# Mutating a minibinder against a Streptomyces Roadblock/LAMTOR2 domain-containing protein

Target sequence, possibly one domain of the protein: MSQLAMSMRHLLDEQGVSAAMLVDGTTGLEYGFSGDRSALPRAAQACDDARTVSDTLEAATGDAELENITVTTTECHYVTRVVPRERGDALLLVVALARESTNLALAARQIDHHARHLFA

Starting binder: SILELKVAGVPLSLYLAERYRRFRARGSAPGAKGVEVDVDEADDGTVTIRVTVHFTDDEDDAIIVEIIFRRRN

Folding the sequences together gives this model.
């Protein structure tokens, strides 16, 4: 099992996490997936959404760098964290969490921690 | 204004809310009945846009879209 696959598996240990995926923010290629596939949209959709938001912010402000998108429904949180790289395009770490059992602020910090250590 | 960000004539947050509502294979949905917007800019240049979209009269039946970005100097 690759180091990336192990990092993705560790996210599932956090409370409420039902699925996580790592996506190329430019191409929509899925680099890794853990958990219940039915809990997350397709990688291409996550990529399209992040790019649409980023492009819209850039057009409106000229100086915005997207960091995070969170969509909360009645049952779930869907967190998309932008993971910049020193070389190459940014990655997207996309996580689904059960809303009822999750403190979103704590979950966001845990996801941010995993994002910063994906390749350590 | 950041509050009126749009994609193809539709506010960005509503666009995202609809995509995630339909992802869960919910039935057909009427248009939004109400939208609440909050914008917070932190001292470090981080901006949080939070939009609450209601599709029914039930105040608990809402989709919340939160977008966080950093302003570059």
């Amino acid at each position: 099992m690759s180091q990336l696959a192990m990092s993705m598996r560790h996210l599932l240990d956090e409370q409420g996490v039902s699925a996580a995926m790592l996506v190329d923010g430019t191409t929509g290629l899925e680099y890794g997936f853990s958990g219940d596939r039915s809990a997350l949209p397709r990688a291409a959709q996550a990529c399209d959404d992040a790019r649409t938001v980023s492009d819209t912010l850039e057009a409106a402000t000229g100086d915005a760098e997207l960091e995070n998108i969170t969509v909360t429904t009645t049952e779930c949180h869907y967190v998309t964290r932008v993971v910049p790289r020193e070389r190459g395009d940014a990655l997207l770490l996309v996580v689904a969490l059960a809303r009822e059992s999750t403190n979103l602020a704590l979950a966001a910090r845990q996801i941010d921690h995993h994002a910063r250590h994906l390749f350590a | 204004s950041i509050l009126e960000l749009k994609v193809a004539g539709v506010p960005l947050s509503l666009y995202l809310a609809e995509r995630y509502r339909r992802f869960r294979a919910r039935g057909s949905a009427p248009g939004a009945k109400g939208v609440e917007v909050d914008v917070d800019e932190a001292d470090d240049g981080t901006v949080t846009i939070r939009v609450t979209v209601h599709f029914t009269d039930d105040e608990d039946d809402a989709i919340i879209v939160e977008i966080i970005f950093r302003r570059r100097n």

All structures and binding effects here come from computation rather than measurement.

1. The starting binder is the first reference, meaning the best design so far. Its helix residue Arg19 lies against target Gln45 and forms a salt bridge with target Asp49. Would Arg19 to Asn be expected to raise or lower binding? Prediction: neither; binding likely stays about the same. The shorter, neutral Asn makes no lasting contact. The binder shifts and its first three residues reach target Asp49 and Val71, which may compensate. The reference stays.

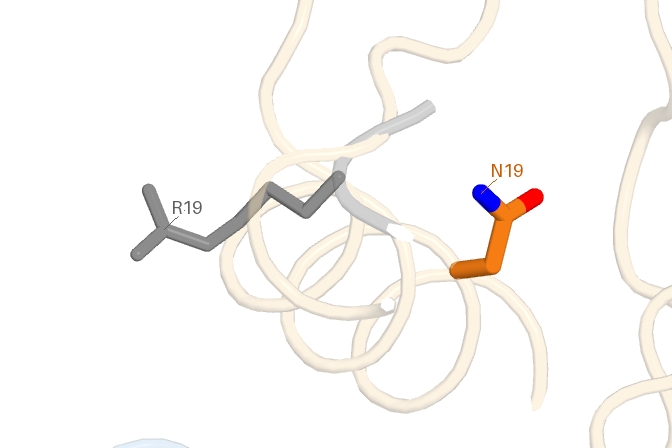
Arg19 to Asn, with the old binder overlaid on the new pose, the old side chain gray and the new orange; target residues, blue when drawn, are out of range. Throughout, dashed lines are the polar contacts of just the one model drawn; the text counts only contacts that most of the models share.

2. In the binder's helix, Leu16 touches target Asp49 and Val53, while Arg24 hydrogen-bonds to target Tyr78. Assume Leu16 to His and Arg24 to Leu are introduced together. Does binding drop? Prediction: no, it stays roughly level. Neither new residue engages the target steadily, and the binder moves. The contacts do not explain why these losses cost so little. Neither mutation is kept.

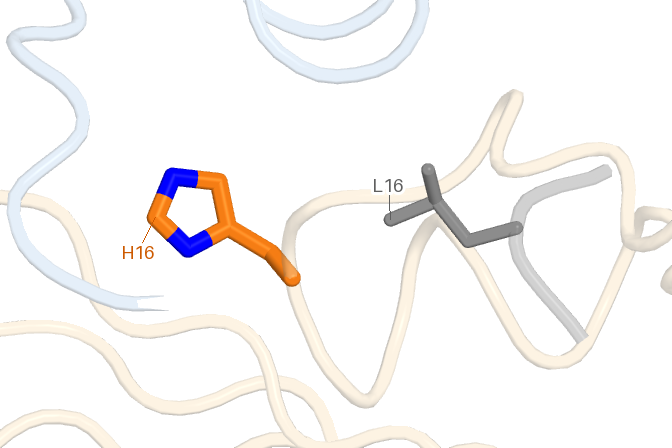
Leu16 to His, with the old binder overlaid on the new pose and no target residue near enough to draw.

3. Binder Tyr20 rests on target Pro41, Val71 and Tyr78, and Ile63, in the binder's third strand, touches target Thr73. Does binding get worse or better with Tyr20 to Trp plus Ile63 to Arg? Prediction: worse, most likely. Trp20 finds no stable contact, and Arg63 only grazes target Thr72 and Thr73. Lost nonpolar packing is a plausible cause, though the two effects cannot be separated here. Both mutations are dropped.

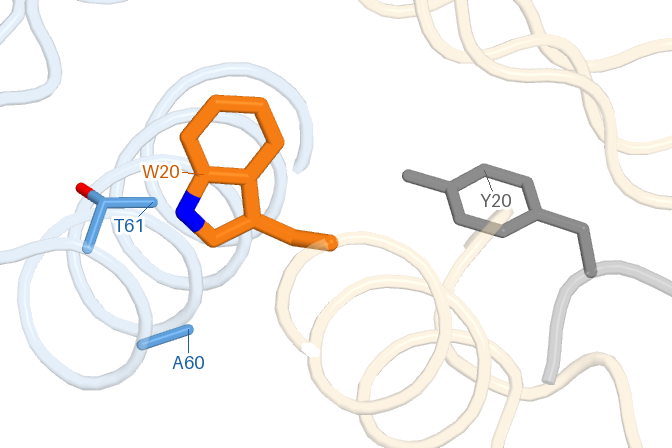
Tyr20 to Trp, with the old binder overlaid on the new pose and target Ala60 and Thr61 drawn.

4. Binder Ile64 pairs through its backbone with target Thr72. Is the effect on affinity positive, negative or null when Ile64 to Tyr accompanies Tyr20 to Trp? Prediction: essentially null. Here Trp20 preserves the packing on target Pro41, Val71 and Tyr78 and hydrogen-bonds to Asp49. Binder Tyr64 retains the backbone bond and leans on Thr72. Trp can apparently fit, which casts suspicion on Arg63 in the previous candidate. The reference is unchanged.

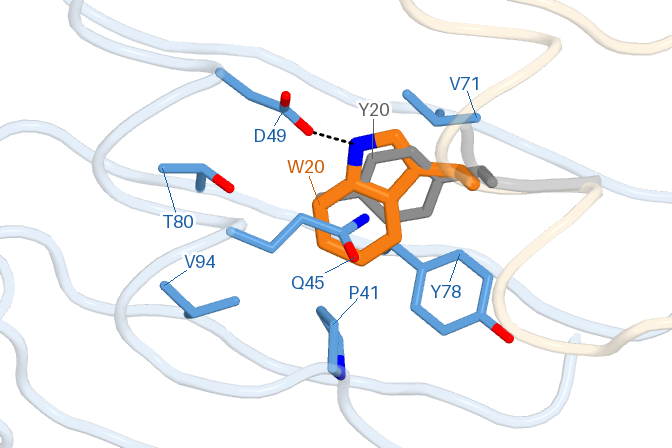
Tyr20 to Trp among target residues including Pro41, Asp49, Val71 and Tyr78.

5. Lys6, early in the binder's helix, only brushes target Thr56. With Lys6 to Gly, would the binder hold the target more firmly? Prediction: yes, more firmly. Gly6 has no steady contact itself, but binder Leu12 now reaches target Leu57, and binder Tyr15 hydrogen-bonds to target Asp49. Glycine's small size and flexible backbone may let nearby residues settle against the target. This candidate becomes the reference.

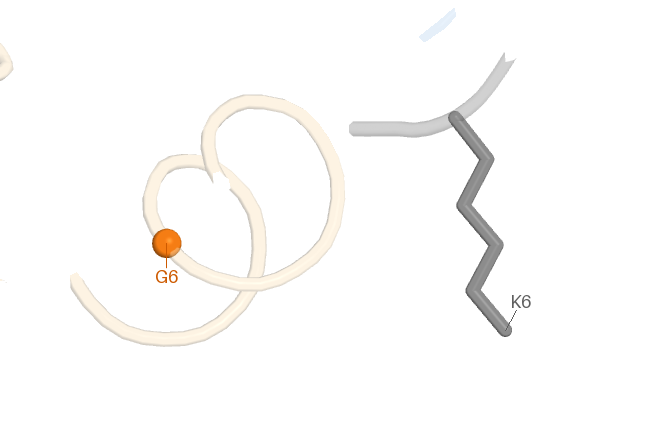
Lys6 to Gly, with the old binder overlaid on the new pose and no target residue in range.

6. Binder Ile68 makes backbone hydrogen bonds with target Glu67 and Asn68 and packs against the latter. Is Ile68 to Thr tolerated without loss of affinity? Prediction: yes, with affinity about unchanged. The packing goes, but the backbone bonds remain. Thr, like Ile, is beta-branched and suits a strand, which is probably enough here. The reference keeps Ile68.

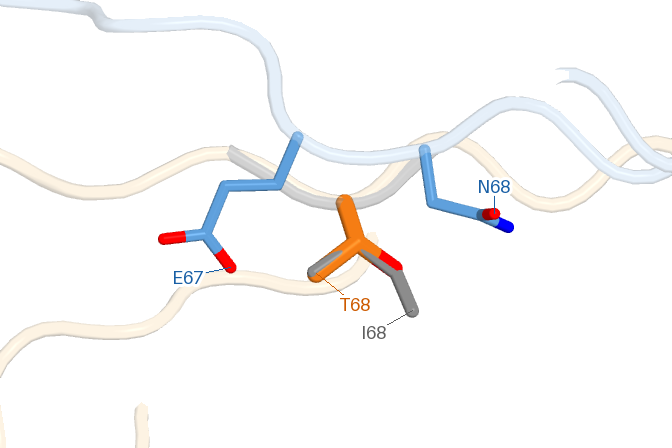
Ile68 to Thr beside target Glu67 and Asn68.

7. Binder Tyr20 covers target Pro41, Val71 and Tyr78, while the binder's loop residue Arg26 has no steady contact in the reference. Would Tyr20 to Lys with Arg26 to Gln raise or lower binding? Prediction: lower it, most likely. Neither new residue holds the target, the binder shifts, and its Leu12 leaves target Thr52, Val53 and Thr56. Replacing an aromatic ring with a charge on a largely nonpolar patch is the likelier cause, though it is not tested alone. The pair is discarded.

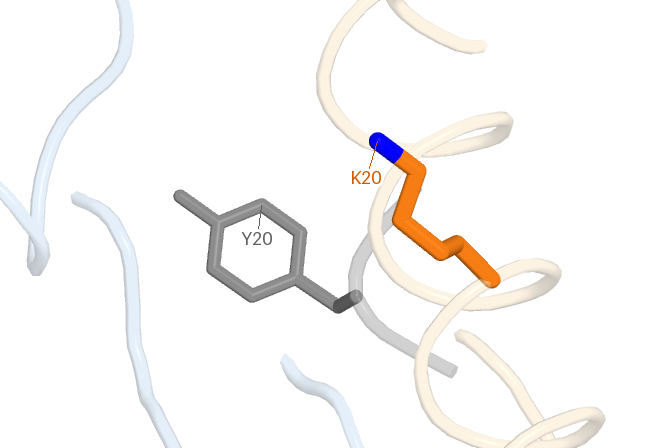
Tyr20 to Lys, with the old binder overlaid on the new pose and no target residue close enough to show.

8. Binder Glu66 shares a backbone hydrogen bond with target Thr70. Assume Glu66 to Thr is introduced. Does binding drop? Prediction: no, it stays about level. Thr66 makes the same bond, suggesting that this position contributes through its main chain and does not need a negative charge. The mutation is not carried forward.

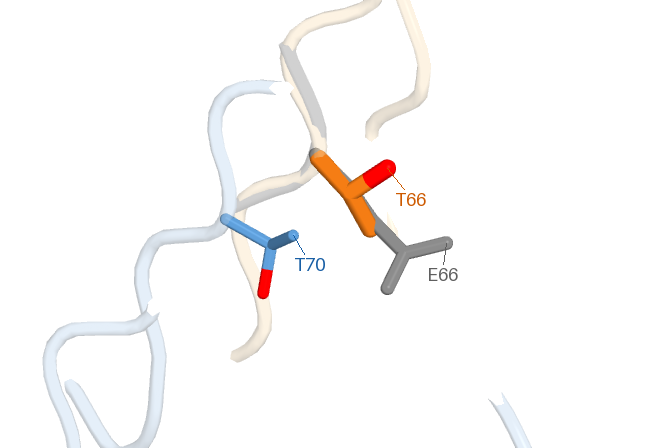
Glu66 to Thr beside target Thr70.

9. Binder Ile63 sits against target Thr73. Does binding get worse or better with Ile63 to Val? Prediction: most likely neither. Val is one carbon smaller but still reaches Thr73, so a compact, branched, nonpolar side chain seems sufficient at this end of the strand. Ile63 stays in the reference.

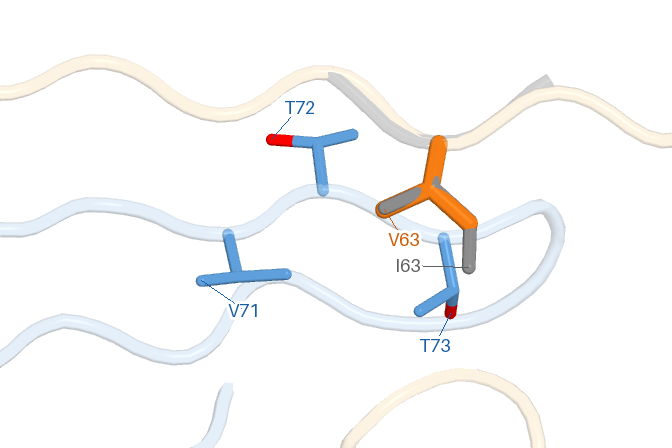
Ile63 to Val with target Val71, Thr72 and Thr73.

10. Binder Tyr15 touches and hydrogen-bonds to target Asp49, and binder Arg24 hydrogen-bonds to target Tyr78. Is the effect of Tyr15 to Leu plus Arg24 to Glu on affinity positive, negative or null? Prediction: positive. Leu15 gives up Asp49 and only skims target Thr52. Glu24 hydrogen-bonds to target Thr73 and Tyr78 and lies against both, as well as Glu75. A carboxylate accepts hydrogen bonds well from hydroxyl groups, which may explain the gain, but neither mutation is tested alone. Both join Gly6 in the new reference.

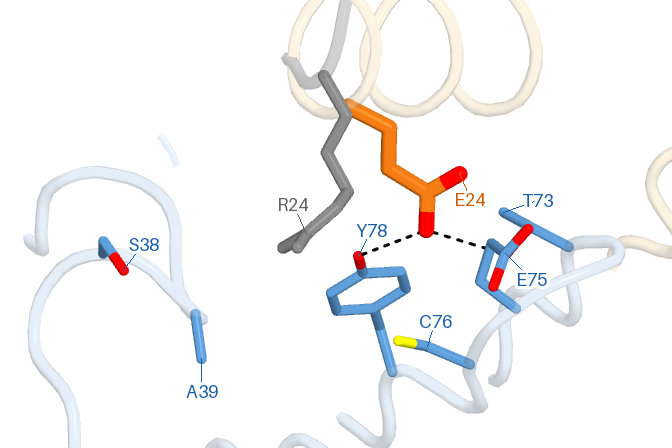
Arg24 to Glu among target residues including Thr73, Glu75 and Tyr78.

11. Binder Arg70 pairs its backbone with target Glu65 and forms a salt bridge with target Glu67. Is Arg70 to Asn tolerated without loss of affinity? Prediction: yes, affinity is much the same. The backbone bond survives, while that salt bridge and another between binder Arg72 and target Glu58 disappear. Such charge pairs may add little when water competes for them. The reference keeps Arg70.

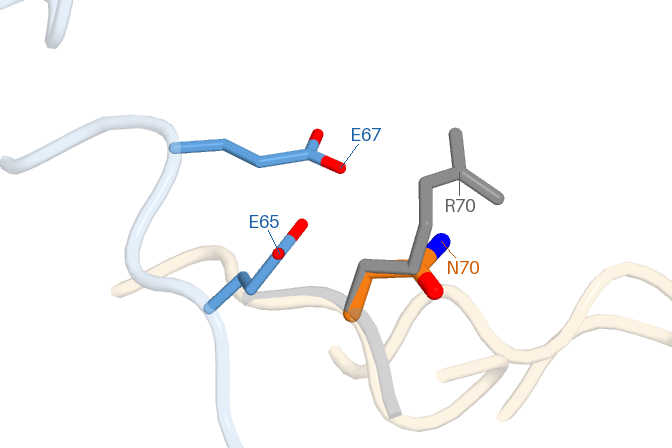
Arg70 to Asn beside target Glu65 and Glu67.

12. Binder Leu12 nestles against Thr52, Val53, Thr56 and Leu57 on a target helix. With Leu12 to Val, would the binder hold on more firmly? Prediction: no, less firmly. Val12 makes no lasting contact, and farther along the binder, Phe23 loses target Pro41 and Glu24 loses its hydrogen bond to target Tyr78. Val is probably too short to reach the patch, and it also favors helices less than Leu does. Leu12 stays.

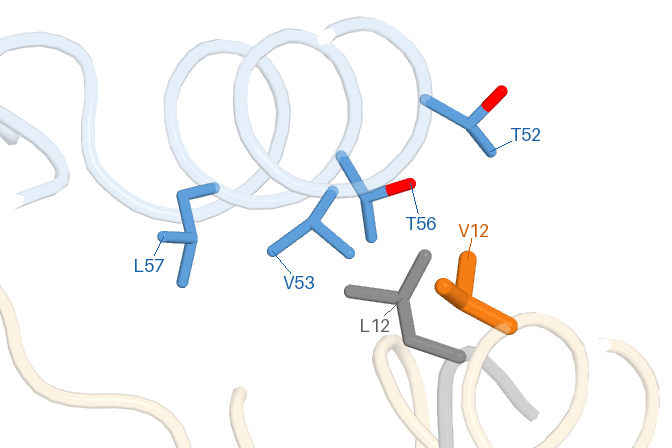
Leu12 to Val with target Thr52, Val53, Thr56 and Leu57.

13. Binder Glu66 bonds to the backbone of target Thr70, and binder Arg71 lightly contacts target Thr61 and Asp63. Assume Glu66 to Asp and Arg71 to Met are introduced. Does binding drop? Prediction: no, it holds roughly level. Asp66 maintains the backbone bond, and Met71 settles against target Thr61, Asp63 and Ala64, while binder Glu24 loses touch with target Glu75. These small changes may cancel out. Neither mutation is adopted.

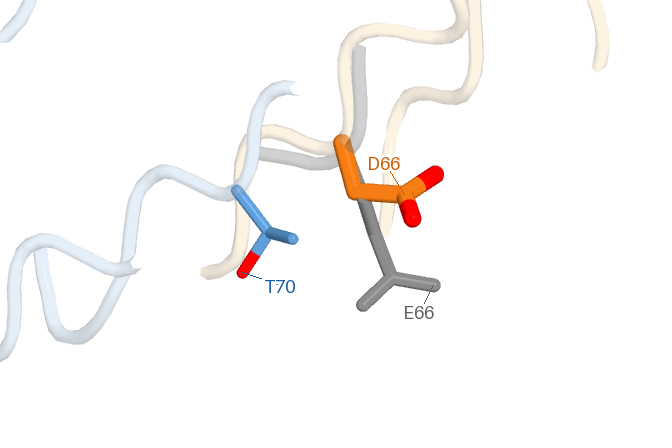
Glu66 to Asp beside target Thr70.

14. Asn73, the binder's C-terminal residue, touches target Asp63 and hydrogen-bonds to it through both backbone and side chain. Does binding get worse or better with Asn73 to Met? Prediction: far worse, most likely. Met73 has no steady contact, and the binder adopts a different pose, taking Leu12 off target Thr52, Val53 and Thr56. Met's side chain cannot donate a hydrogen bond as Asn's does, so the mutation may release an anchor that new contacts elsewhere fail to replace. The reference stands.

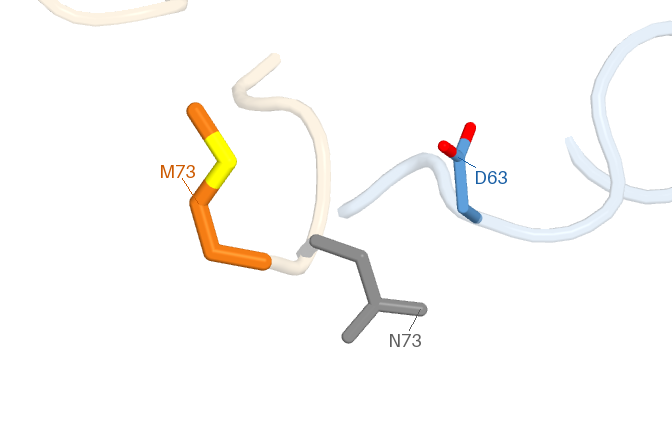
Asn73 to Met with target Asp63.

15. Phe23, in the binder's helix, fits against target Ala39, Leu40, Pro41 and Tyr78. Is the effect of Phe23 to Met on affinity positive, negative or null? Prediction: strongly negative. Met23 holds none of these partners, the binder shifts, and its Leu12 again loses packing. Nonpolar character alone seems insufficient here; the site probably favors a flat, rigid ring over a flexible chain. Phe23 is retained.

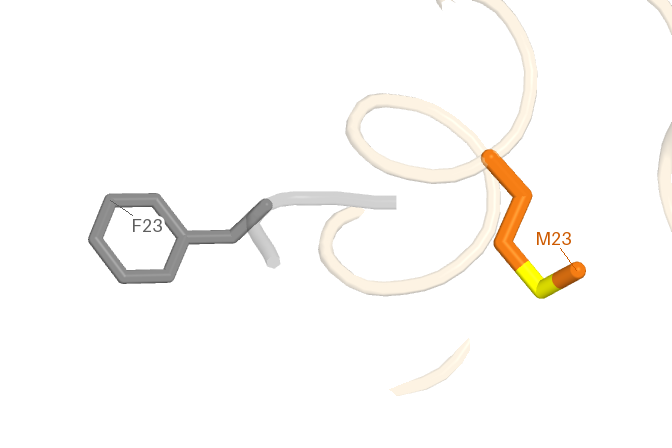
Phe23 to Met, with the old binder overlaid on the new pose and no target residue within drawing range.

16. Binder Leu12 contacts target Thr52, Val53, Thr56 and Leu57, and binder Ile68 pairs with target Glu67 and Asn68. Are Leu12 to Val and Ile68 to Leu tolerated together without loss of affinity? Prediction: no, affinity falls. Leu68 keeps the backbone bonds and touches both partners, but Val12 again disengages, and binder Arg19 loses its salt bridge to target Asp49. Since Val12 alone also lowers predicted binding, it is the probable cause. Neither mutation is kept.

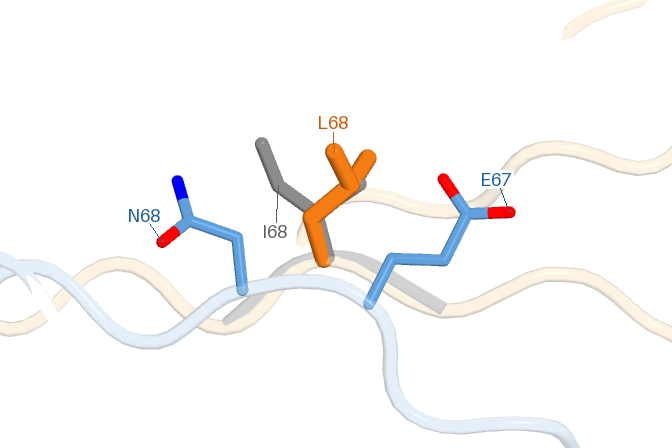
Ile68 to Leu beside target Glu67 and Asn68.

The best design overall is candidate 10, carrying Lys6 to Gly, Tyr15 to Leu and Arg24 to Glu. It is predicted to bind far better than the starting binder, and its interface is modelled with confidence.

Final binder: SILELGVAGVPLSLLLAERYRRFEARGSAPGAKGVEVDVDEADDGTVTIRVTVHFTDDEDDAIIVEIIFRRRN

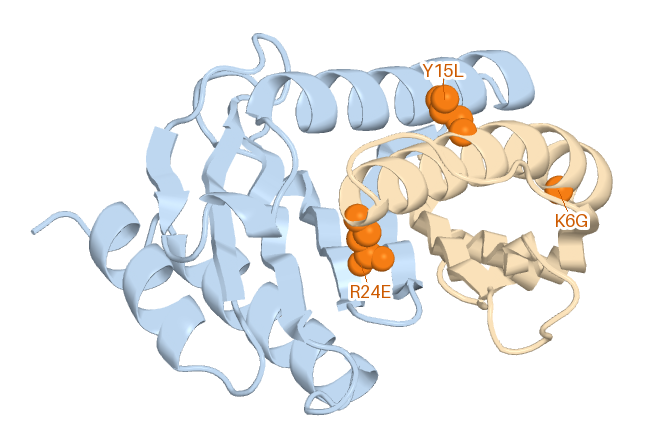
The final complex, with the target pale blue, the binder pale orange and the side chains that differ from the start as orange spheres.

The predictions favor a binder that combines helix packing with strand pairing. On the binder's helix, they favor Leu12 against the target helix around Val53 and Leu57, an aromatic residue at position 20 over target Pro41, Val71 and Tyr78, and Phe23 beside it. Gly6 helps, apparently indirectly. Glu24, bonding to target Thr73 and Tyr78, is favored in combination with Leu15.

Binder positions 64, 66, 68 and 70 pair with the target's strand through the backbone and tolerate the side chains tried. Between them, nonpolar Val65, Ile67 and Phe69 meet target Val71, Val53 and Leu57, although no candidate tests them. At the binder's tail, Arg72 and Asn73 hold target Asp63, and position 73 appears to need a hydrogen-bond donor.

The predictions argue most strongly against Met at binder position 23 or 73, and also against shortening Leu12 to Val. Lys20 and Arg63 are suspect, though each appears only alongside another mutation. Extra packing from binder position 64 or 71 brings no predicted gain in the combinations tried.